Side-chain swaps in a minibinder against a META domain protein

The binder covers a patch of strands and neighbouring loops on a META domain-containing protein from Tateyamaria. The patch offers an aromatic ring, small side chains, accessible backbone and several positively charged arginines. Every structure and outcome described here comes from a computational prediction and may not reflect real binding.

Target sequence: MIRQCILAAAIVAAAACKSTAAGSGYGGPDTVWRLTTIDGAPAQAKTTLTFPNPGRIAGRAPCNSYFGPLNGTFPRFDAPAIASTRRACPDRSLESRYFAALRAAKSATRNGDTLILSDGSGRQRAVFKRAE

Starting sequence of the 77-residue minibinder: EEEYYINVRRDKDGDLALYFSLKKYEPHDIEFVYKNGKMYQLIDGEEAEPDADPEEVFRLSFGEEVYKEFMEEVKKL

Predicted complex (target, then binder):
């Protein structure tokens, strides 16, 4: 009775604490991925991708903030829906290509501080570098 | 463990609506709003345009049990 209650609470708190934050394929919830390449071309806008919880993505697109669900776990990437704010966007083509790349992606590859999203044909759609 | 609020508030137009708001900070404040039989989404207080049904986005993001809890509160409006 007393021992069981203490054990359960202590084990949950200790075991669940951040043990997977650095070990998950996308990093931890505080890991920020900065876009470097979209469809083979250098990206110059400040664009980020984060994985704040299992099943979600969020970040800054070239013009707008965005959020959406994420199906599956690393290395499966499946962002079936993306919601974004509707701020004015002088160069909408880059943002449109970014969202299209996220929607088309089916898998992820990680090599150290580089994250690559690829579509179902294996084409690399977006490459990110881990931000500090 | 993800924490959230469900409460009734007046929206920017002064109409009563039911809000679902994440308590824990993420890169953005995320809310879902139910008003007049429709759900829509806010990111940092700005209306967001999803490319899918907002209710499906809710279920995919937070799960069916949380969705059912929210819709039970809708019935109380």
């Amino acid at each position: 009775m007393i021992r069981q209650c203490i054990l359960a609470a202590a084990i949950v708190a200790a075991a669940a604490c951040k043990s997977t934050a650095a070990g998950s394929g996308y990093g931890g919830p505080d890991t920020v991925w900065r876009l470097t390449t979209i469809d083979g071309a250098p990206a110059q806008a400040k664009t980020t991708l984060t994985f704040p919880n299992p099943g979600r993505i969020a970040g800054r697109a070239p013009c707008n903030s965005y959020f959406g669900p994420l199906n599956g776990t690393f290395p499966r990437f499946d962002a079936p829906a993306i919601a974004s704010t509707r701020r004015a966007c002088p160069d909408r083509s880059l943002e449109s290509r970014y969202f299209a790349a996220l929607r088309a992606a089916k898998s992820a590859t990680r090599n150290g501080d580089t994250l690559i999203l690829s579509d179902g044909s294996g084409r690399q759609r977006a490459v990110f570098k881990r931000a500090e | 463990e993800e924490e959230y609020y469900i409460n009734v508030r007046r929206d920017k137009d002064g109409d009563l609506a039911l809000y679902f708001s994440l308590k824990k900070y993420e890169p953005h404040d995320i809310e879902f709003v139910y008003k007049n039989g429709k759900m829509y989404q806010l990111i940092d207080g700005e209306e967001a345009e999803p490319d899918a049904d907002p209710e499906e986005v809710f279920r995919l993001s937070f799960g069916e049990e949380v969705y059912k809890e929210f819709m039970e509160e809708v019935k109380k409006l």

At the start, the binder's I30, F32, Q41 and I43 lie against the target's F67. A binder loop, from E46 to D51, runs along the target's residues 81 to 87, pairing backbone with backbone and forming salt bridges. Each variant is compared with the template, meaning the best design so far. Swaps always refer to binder residues.

In terms of binding the target, A48F/E49H/D51M/S61V is predicted to make the binder far inferior to the template. The model finds no reliable pose, so only the old contacts can guide us. A48 rests on the target's A83 and S84, E49 pairs with the backbone of its S84, and D51 hydrogen-bonds to its I82 and forms a salt bridge with its R103. Methionine cannot supply that charge, and phenylalanine may crowd the loop, but the individual effects cannot be separated.

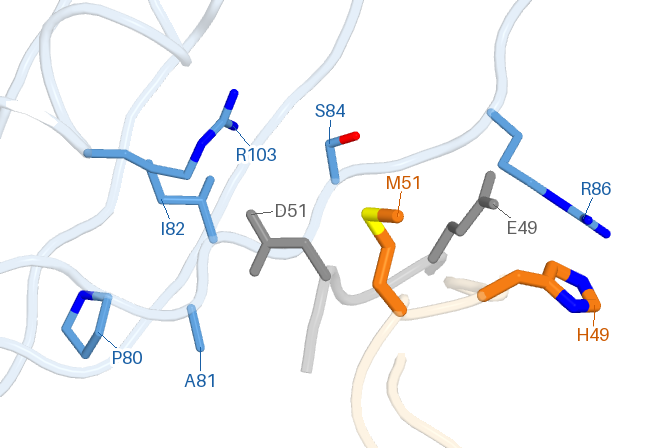
D51M and E49H near the target's I82, S84, R86 and R103, with old side chains gray, new ones orange and target residues blue. Here and below, any dashes link polar atoms that lie close in one sampled model; the text follows the consensus of the predictions, so the two can differ.

If we introduce E47W/L60I/S61G/F62L, we expect much looser binding, again without a dependable pose. Tryptophan cannot keep the salt bridge from E47 to the target's R86. The other swaps lie in the binder's first helix, where L60 leans on the target's P69 and F62 on its R56. Glycine tends to destabilize helices, which may add to the cost.

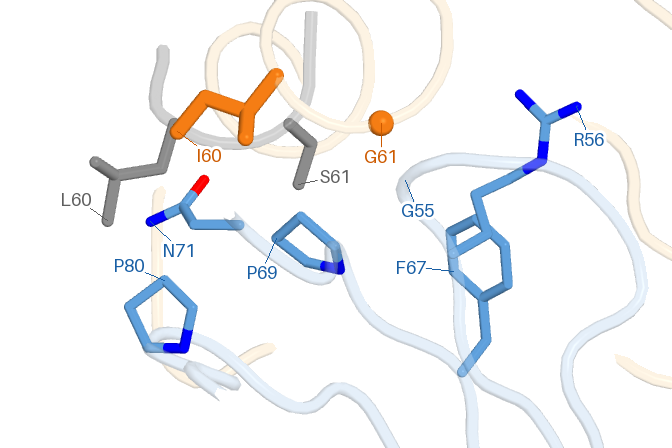
S61G and L60I near the target's R56, F67 and P69.

In the E2G/I43V variant, the predicted interaction is greatly weakened, and the binder cannot be placed with confidence. Glycine removes the charge that pairs E2 with the target's R56. Valine shortens I43, a strand residue that reaches the target's S65, Y66, F67, S84 and T85. Even one carbon might matter in so central a position, though either swap could be responsible.

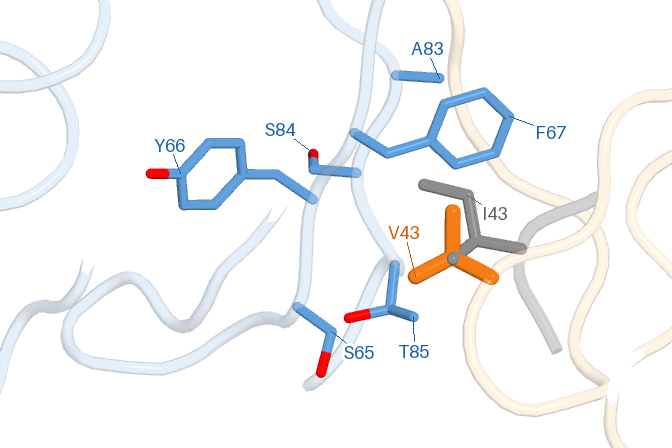
I43V beside the target's S65, Y66, F67, S84 and T85.

Following Y25M/E26P, predicted affinity increases relative to the template. In this binder loop, Y25 makes no consistent contact, whereas M25 settles against the target's P52, R56 and F67. Position 26 only grazes the target before and after. The flexible, nonpolar methionine is the likelier contributor, although proline may help by stiffening the loop. Both swaps enter the template.

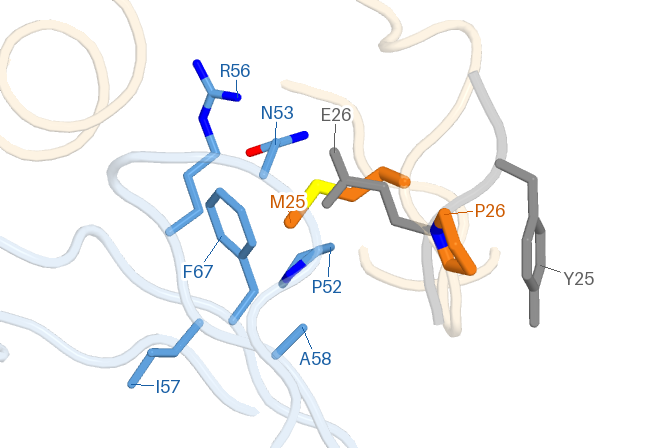
Y25M and E26P near the target's P52, R56 and F67, with the old binder superimposed on the new pose.

With Q41L in place, the binder is predicted to bind the target much better. In the current template, this strand glutamine only brushes the target's F67 and A83, while leucine sits firmly against both. The binder's S61 also gains contact with the target's R56. A ring and a methyl group offer little to a polar amide, so a hydrophobic side chain plausibly suits this spot better. L41 is carried forward.

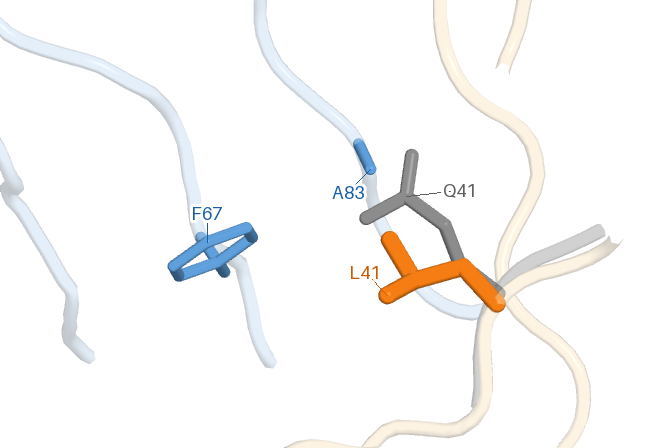
Q41L beside the target's F67 and A83.

As modelled, I30T/E49R makes the binder inferior to the template. T30 still touches the target's F67, but brings a hydroxyl to a nonpolar contact. R49 keeps the backbone bond to the target's S84, while replacing a salt bridge to its R86 with a nearby like charge. The binder's E2 also loses its bridge to the target's R56. Either poorer packing or repulsion could explain the decline.

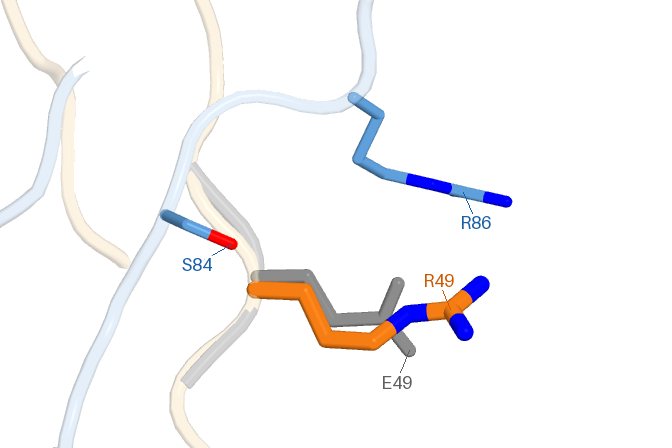
E49R beside the target's S84 and R86.

If we introduce F32K/E49K/P50I/L60Y, the model gives much looser binding. The strand residue F32 lies against the target's F67, a contact that lysine loses. K49 keeps its backbone bond but gives up the bridge to the target's R86. I50 still meets the target's A83, and Y60 keeps its P69 but not its P80. Trading an aromatic partner of F67 for a charge is a likely cost, though it is not tested alone.

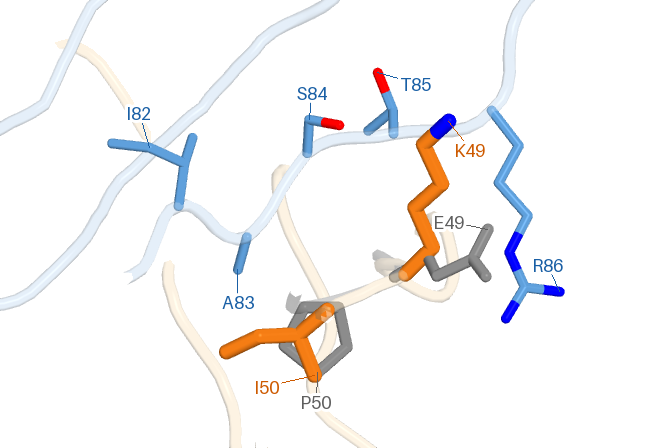
E49K and P50I along the target's A83, S84 and R86.

In the S21I variant, the computed interaction is weakened. Neither serine nor isoleucine at this strand position makes lasting contact with the target, so the contacts do not explain the result.

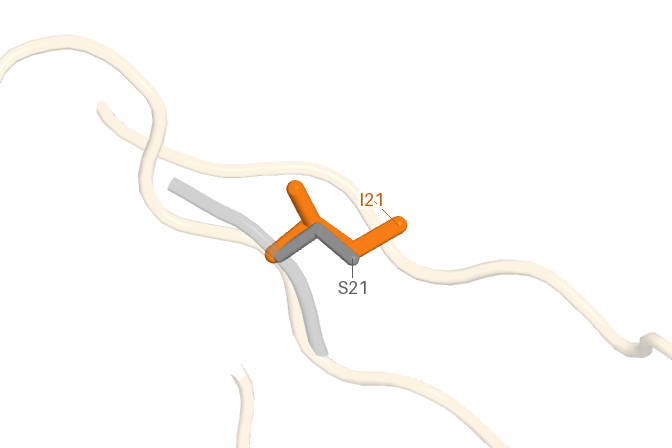
S21I, with no target residue near enough to be drawn.

After H28Q/L41F/D44M/E46R, predicted affinity decreases. Q28 keeps the hydrogen bond to the backbone of the target's G59, but loses the histidine ring's packing on its G59 and S65. F41 touches the target's A83 but no longer its F67, and M44 makes no regular contact. R46 faces the target's R87 with a like charge where there was a salt bridge. Several of these losses may add up.

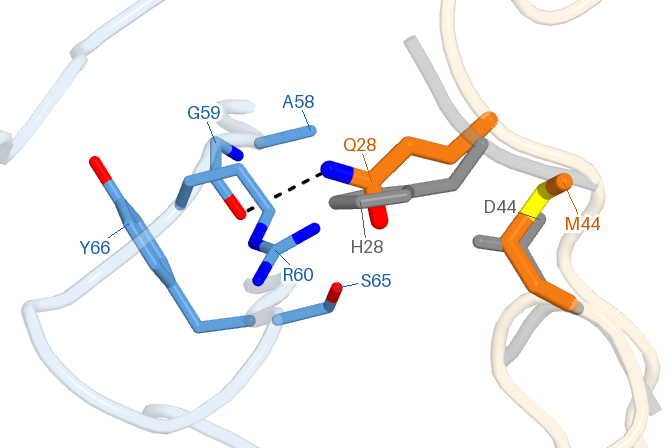
H28Q and D44M near the target's G59, S65 and Y66.

With L41Y/S61R in place, the binder is expected to bind far worse, and no convincing pose emerges. Tyrosine puts a larger, partly polar group where leucine meets the target's F67 and A83. Arginine replaces a small helix residue lying against the target's R56 and F67. Crowding at either site, or repulsion between the arginines, are reasonable guesses.

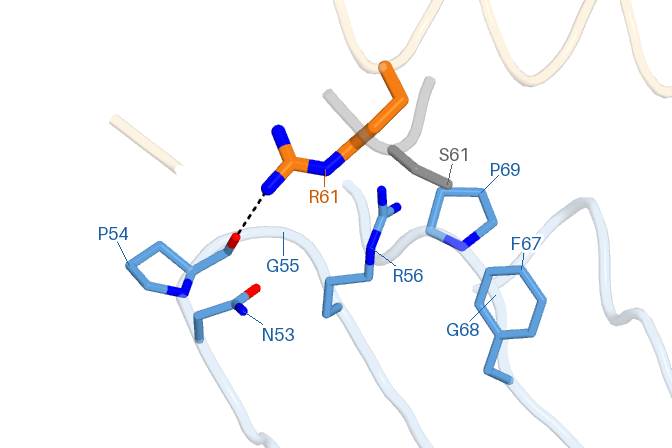
S61R near the target's R56, F67 and P69.

For binding the target, S21I/K24N/P26F/V57F is predicted to make the binder superior to the template. V57, in the first helix, scarcely reaches the target, but F57 spreads across its F67, G68, P69, A81, I82 and A83. F26 leaves proline's contact with the target's P52 to lie on its D30, V32 and T50, adding a backbone hydrogen bond to T50. N24 gains a backbone bond to the target's N53.

Elsewhere, the binder's E3 takes over the bridge to the target's R56 from E2, and the binder's L60 loses its packing. The new rings plausibly help by covering underused surface, though neither is isolated. I21 still touches nothing on the target and is unfavorable alone, so it may be a passenger. All four swaps join the template.

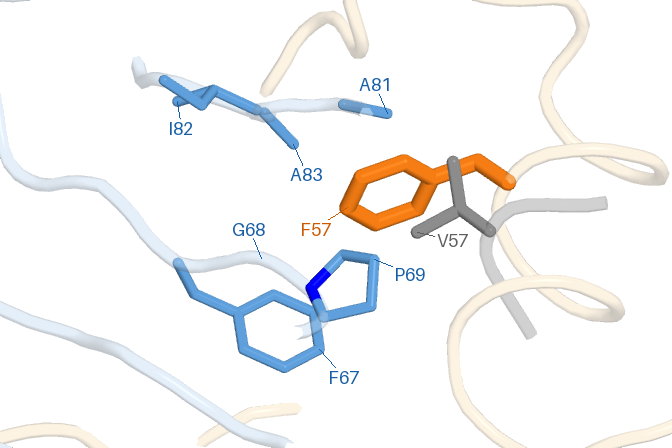
V57F beside the target's F67, G68, P69, A81, I82 and A83.

If we introduce E46Q/S61W, we expect much looser binding. Q46 loses both the packing on the target's T85 and the bridge to its R87. W61 adds contact with the target's R56, F67, G68 and P69, yet the binder's N24 loses its bond to the target's N53, and M25 comes away from the target's P52. The bulky ring may shift the binder, or the missing charge may dominate. Added contact at one position does not guarantee a better interface.

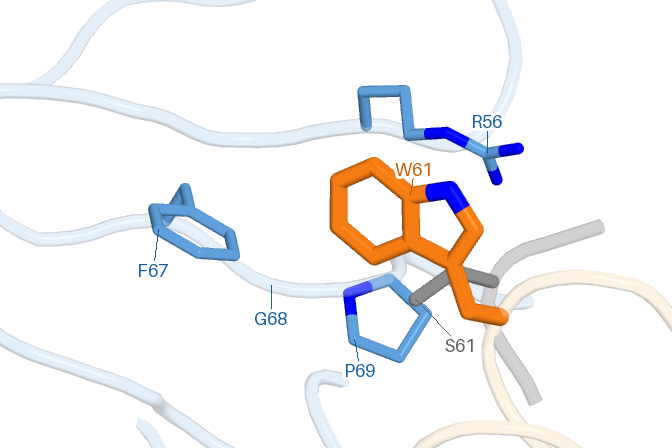
S61W beside the target's R56, F67, G68 and P69.

In the E49Y variant, the predicted interaction is roughly preserved. Tyrosine keeps the backbone pairing with the target's S84 and the packing on its R86, although the salt bridges to R86 from the binder's positions 47 and 49 both disappear. This suggests that those bridges are dispensable, or that the ring compensates for them. The template retains E49.

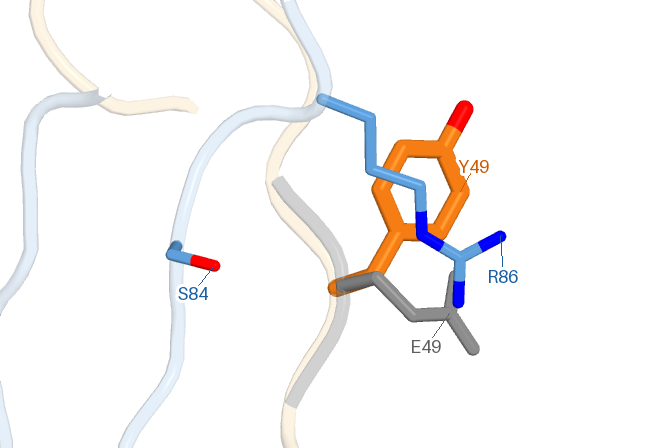
E49Y beside the target's S84 and R86.

Following A48S, predicted affinity decreases sharply. Alanine nestles against the target's S84 and T85, while serine only skims them and the target's R86. A hydroxyl is costly to bury without a hydrogen-bond partner, which may be why so small a change disturbs this loop so much.

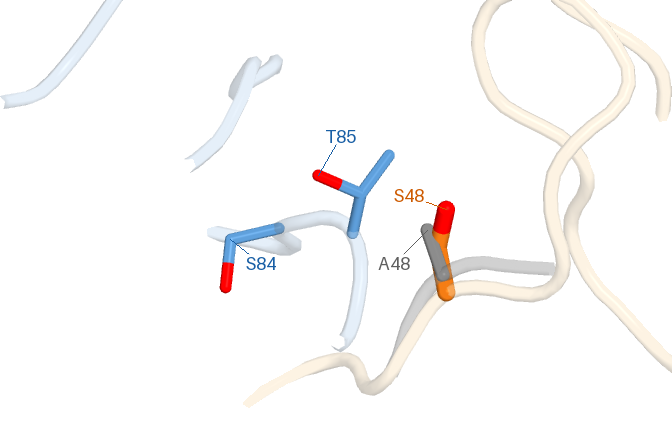
A48S beside the target's S84 and T85.

With M25L/I30R/E46D/L60I in place, the binder is predicted to bind far worse. L25 loses methionine's hold on the target's P52, R56 and F67, and the neighbouring N24 and F26 lose their backbone bonds to the target. R30 still touches the target's F67 but brings a charge to it. D46 keeps the glutamate's contacts, and I60 gains packing on the target's P69. The loosened loop around position 25 is the most visible damage, though its cause is not isolated.

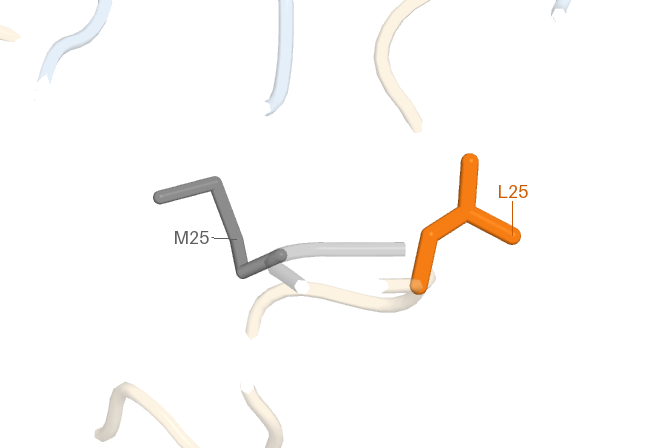
M25L, with the old binder superimposed on the new pose and no target residue close enough to show.

As modelled, D44E makes the binder inferior to the template. This loop aspartate only grazes the target's S65, and the longer glutamate has no stable contact, while the binder's L60 regains the target's P69. These small shifts do not explain the result well. Aspartate may simply suit the loop's shape better.

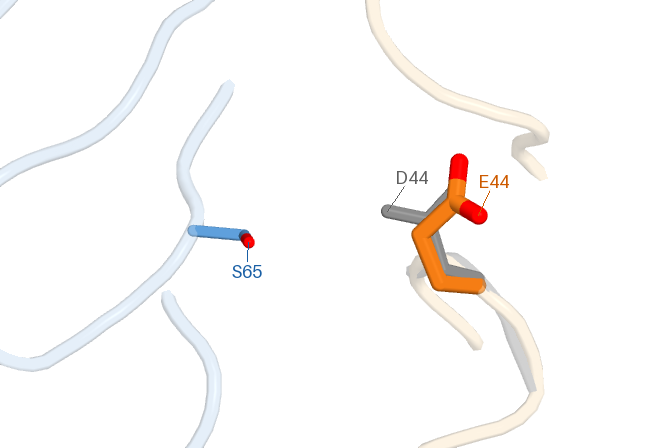
D44E near the target's S65.

The best design overall carries S21I/K24N/Y25M/E26F/Q41L/V57F relative to the start. It has a confidently modelled interface and is predicted to bind much better than the starting design.

Final sequence: EEEYYINVRRDKDGDLALYFILKNMFPHDIEFVYKNGKMYLLIDGEEAEPDADPEEFFRLSFGEEVYKEFMEEVKKL

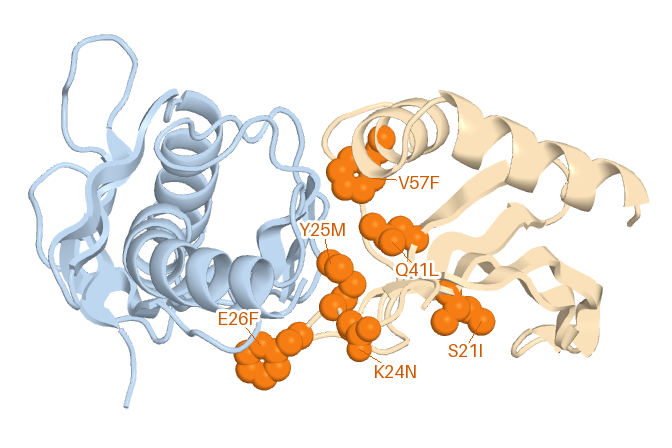
The final complex, with the target pale blue, the binder pale orange and the side chains that differ from the start shown as orange spheres.

The predictions favor a hydrophobic cluster around the target's F67. Leucine at binder position 41 has the clearest support. Methionine at 25 and phenylalanine at 57 extend the cluster, and phenylalanine at 26 covers the surface around the target's T50, although each arrives with other swaps. The binder's I30, F32 and I43 are best left nonpolar and at their present size.

Along the target's residues 81 to 87, the predictions favor a closely fitting loop, with alanine at binder position 48 and backbone pairing from 49 and 51. Acidic side chains at 46 and 51 suit the target's R87 and R103, while position 49 also accepts tyrosine. The clearest thing to avoid is serine at 48, and glutamate at 44 and isoleucine at 21 are each unfavorable alone. On the less direct evidence of combined swaps, the model also disfavors positive charges facing the target's arginines, polar or charged replacements in the hydrophobic cluster, aromatic rings at 41 and bulky side chains in place of the binder's S61.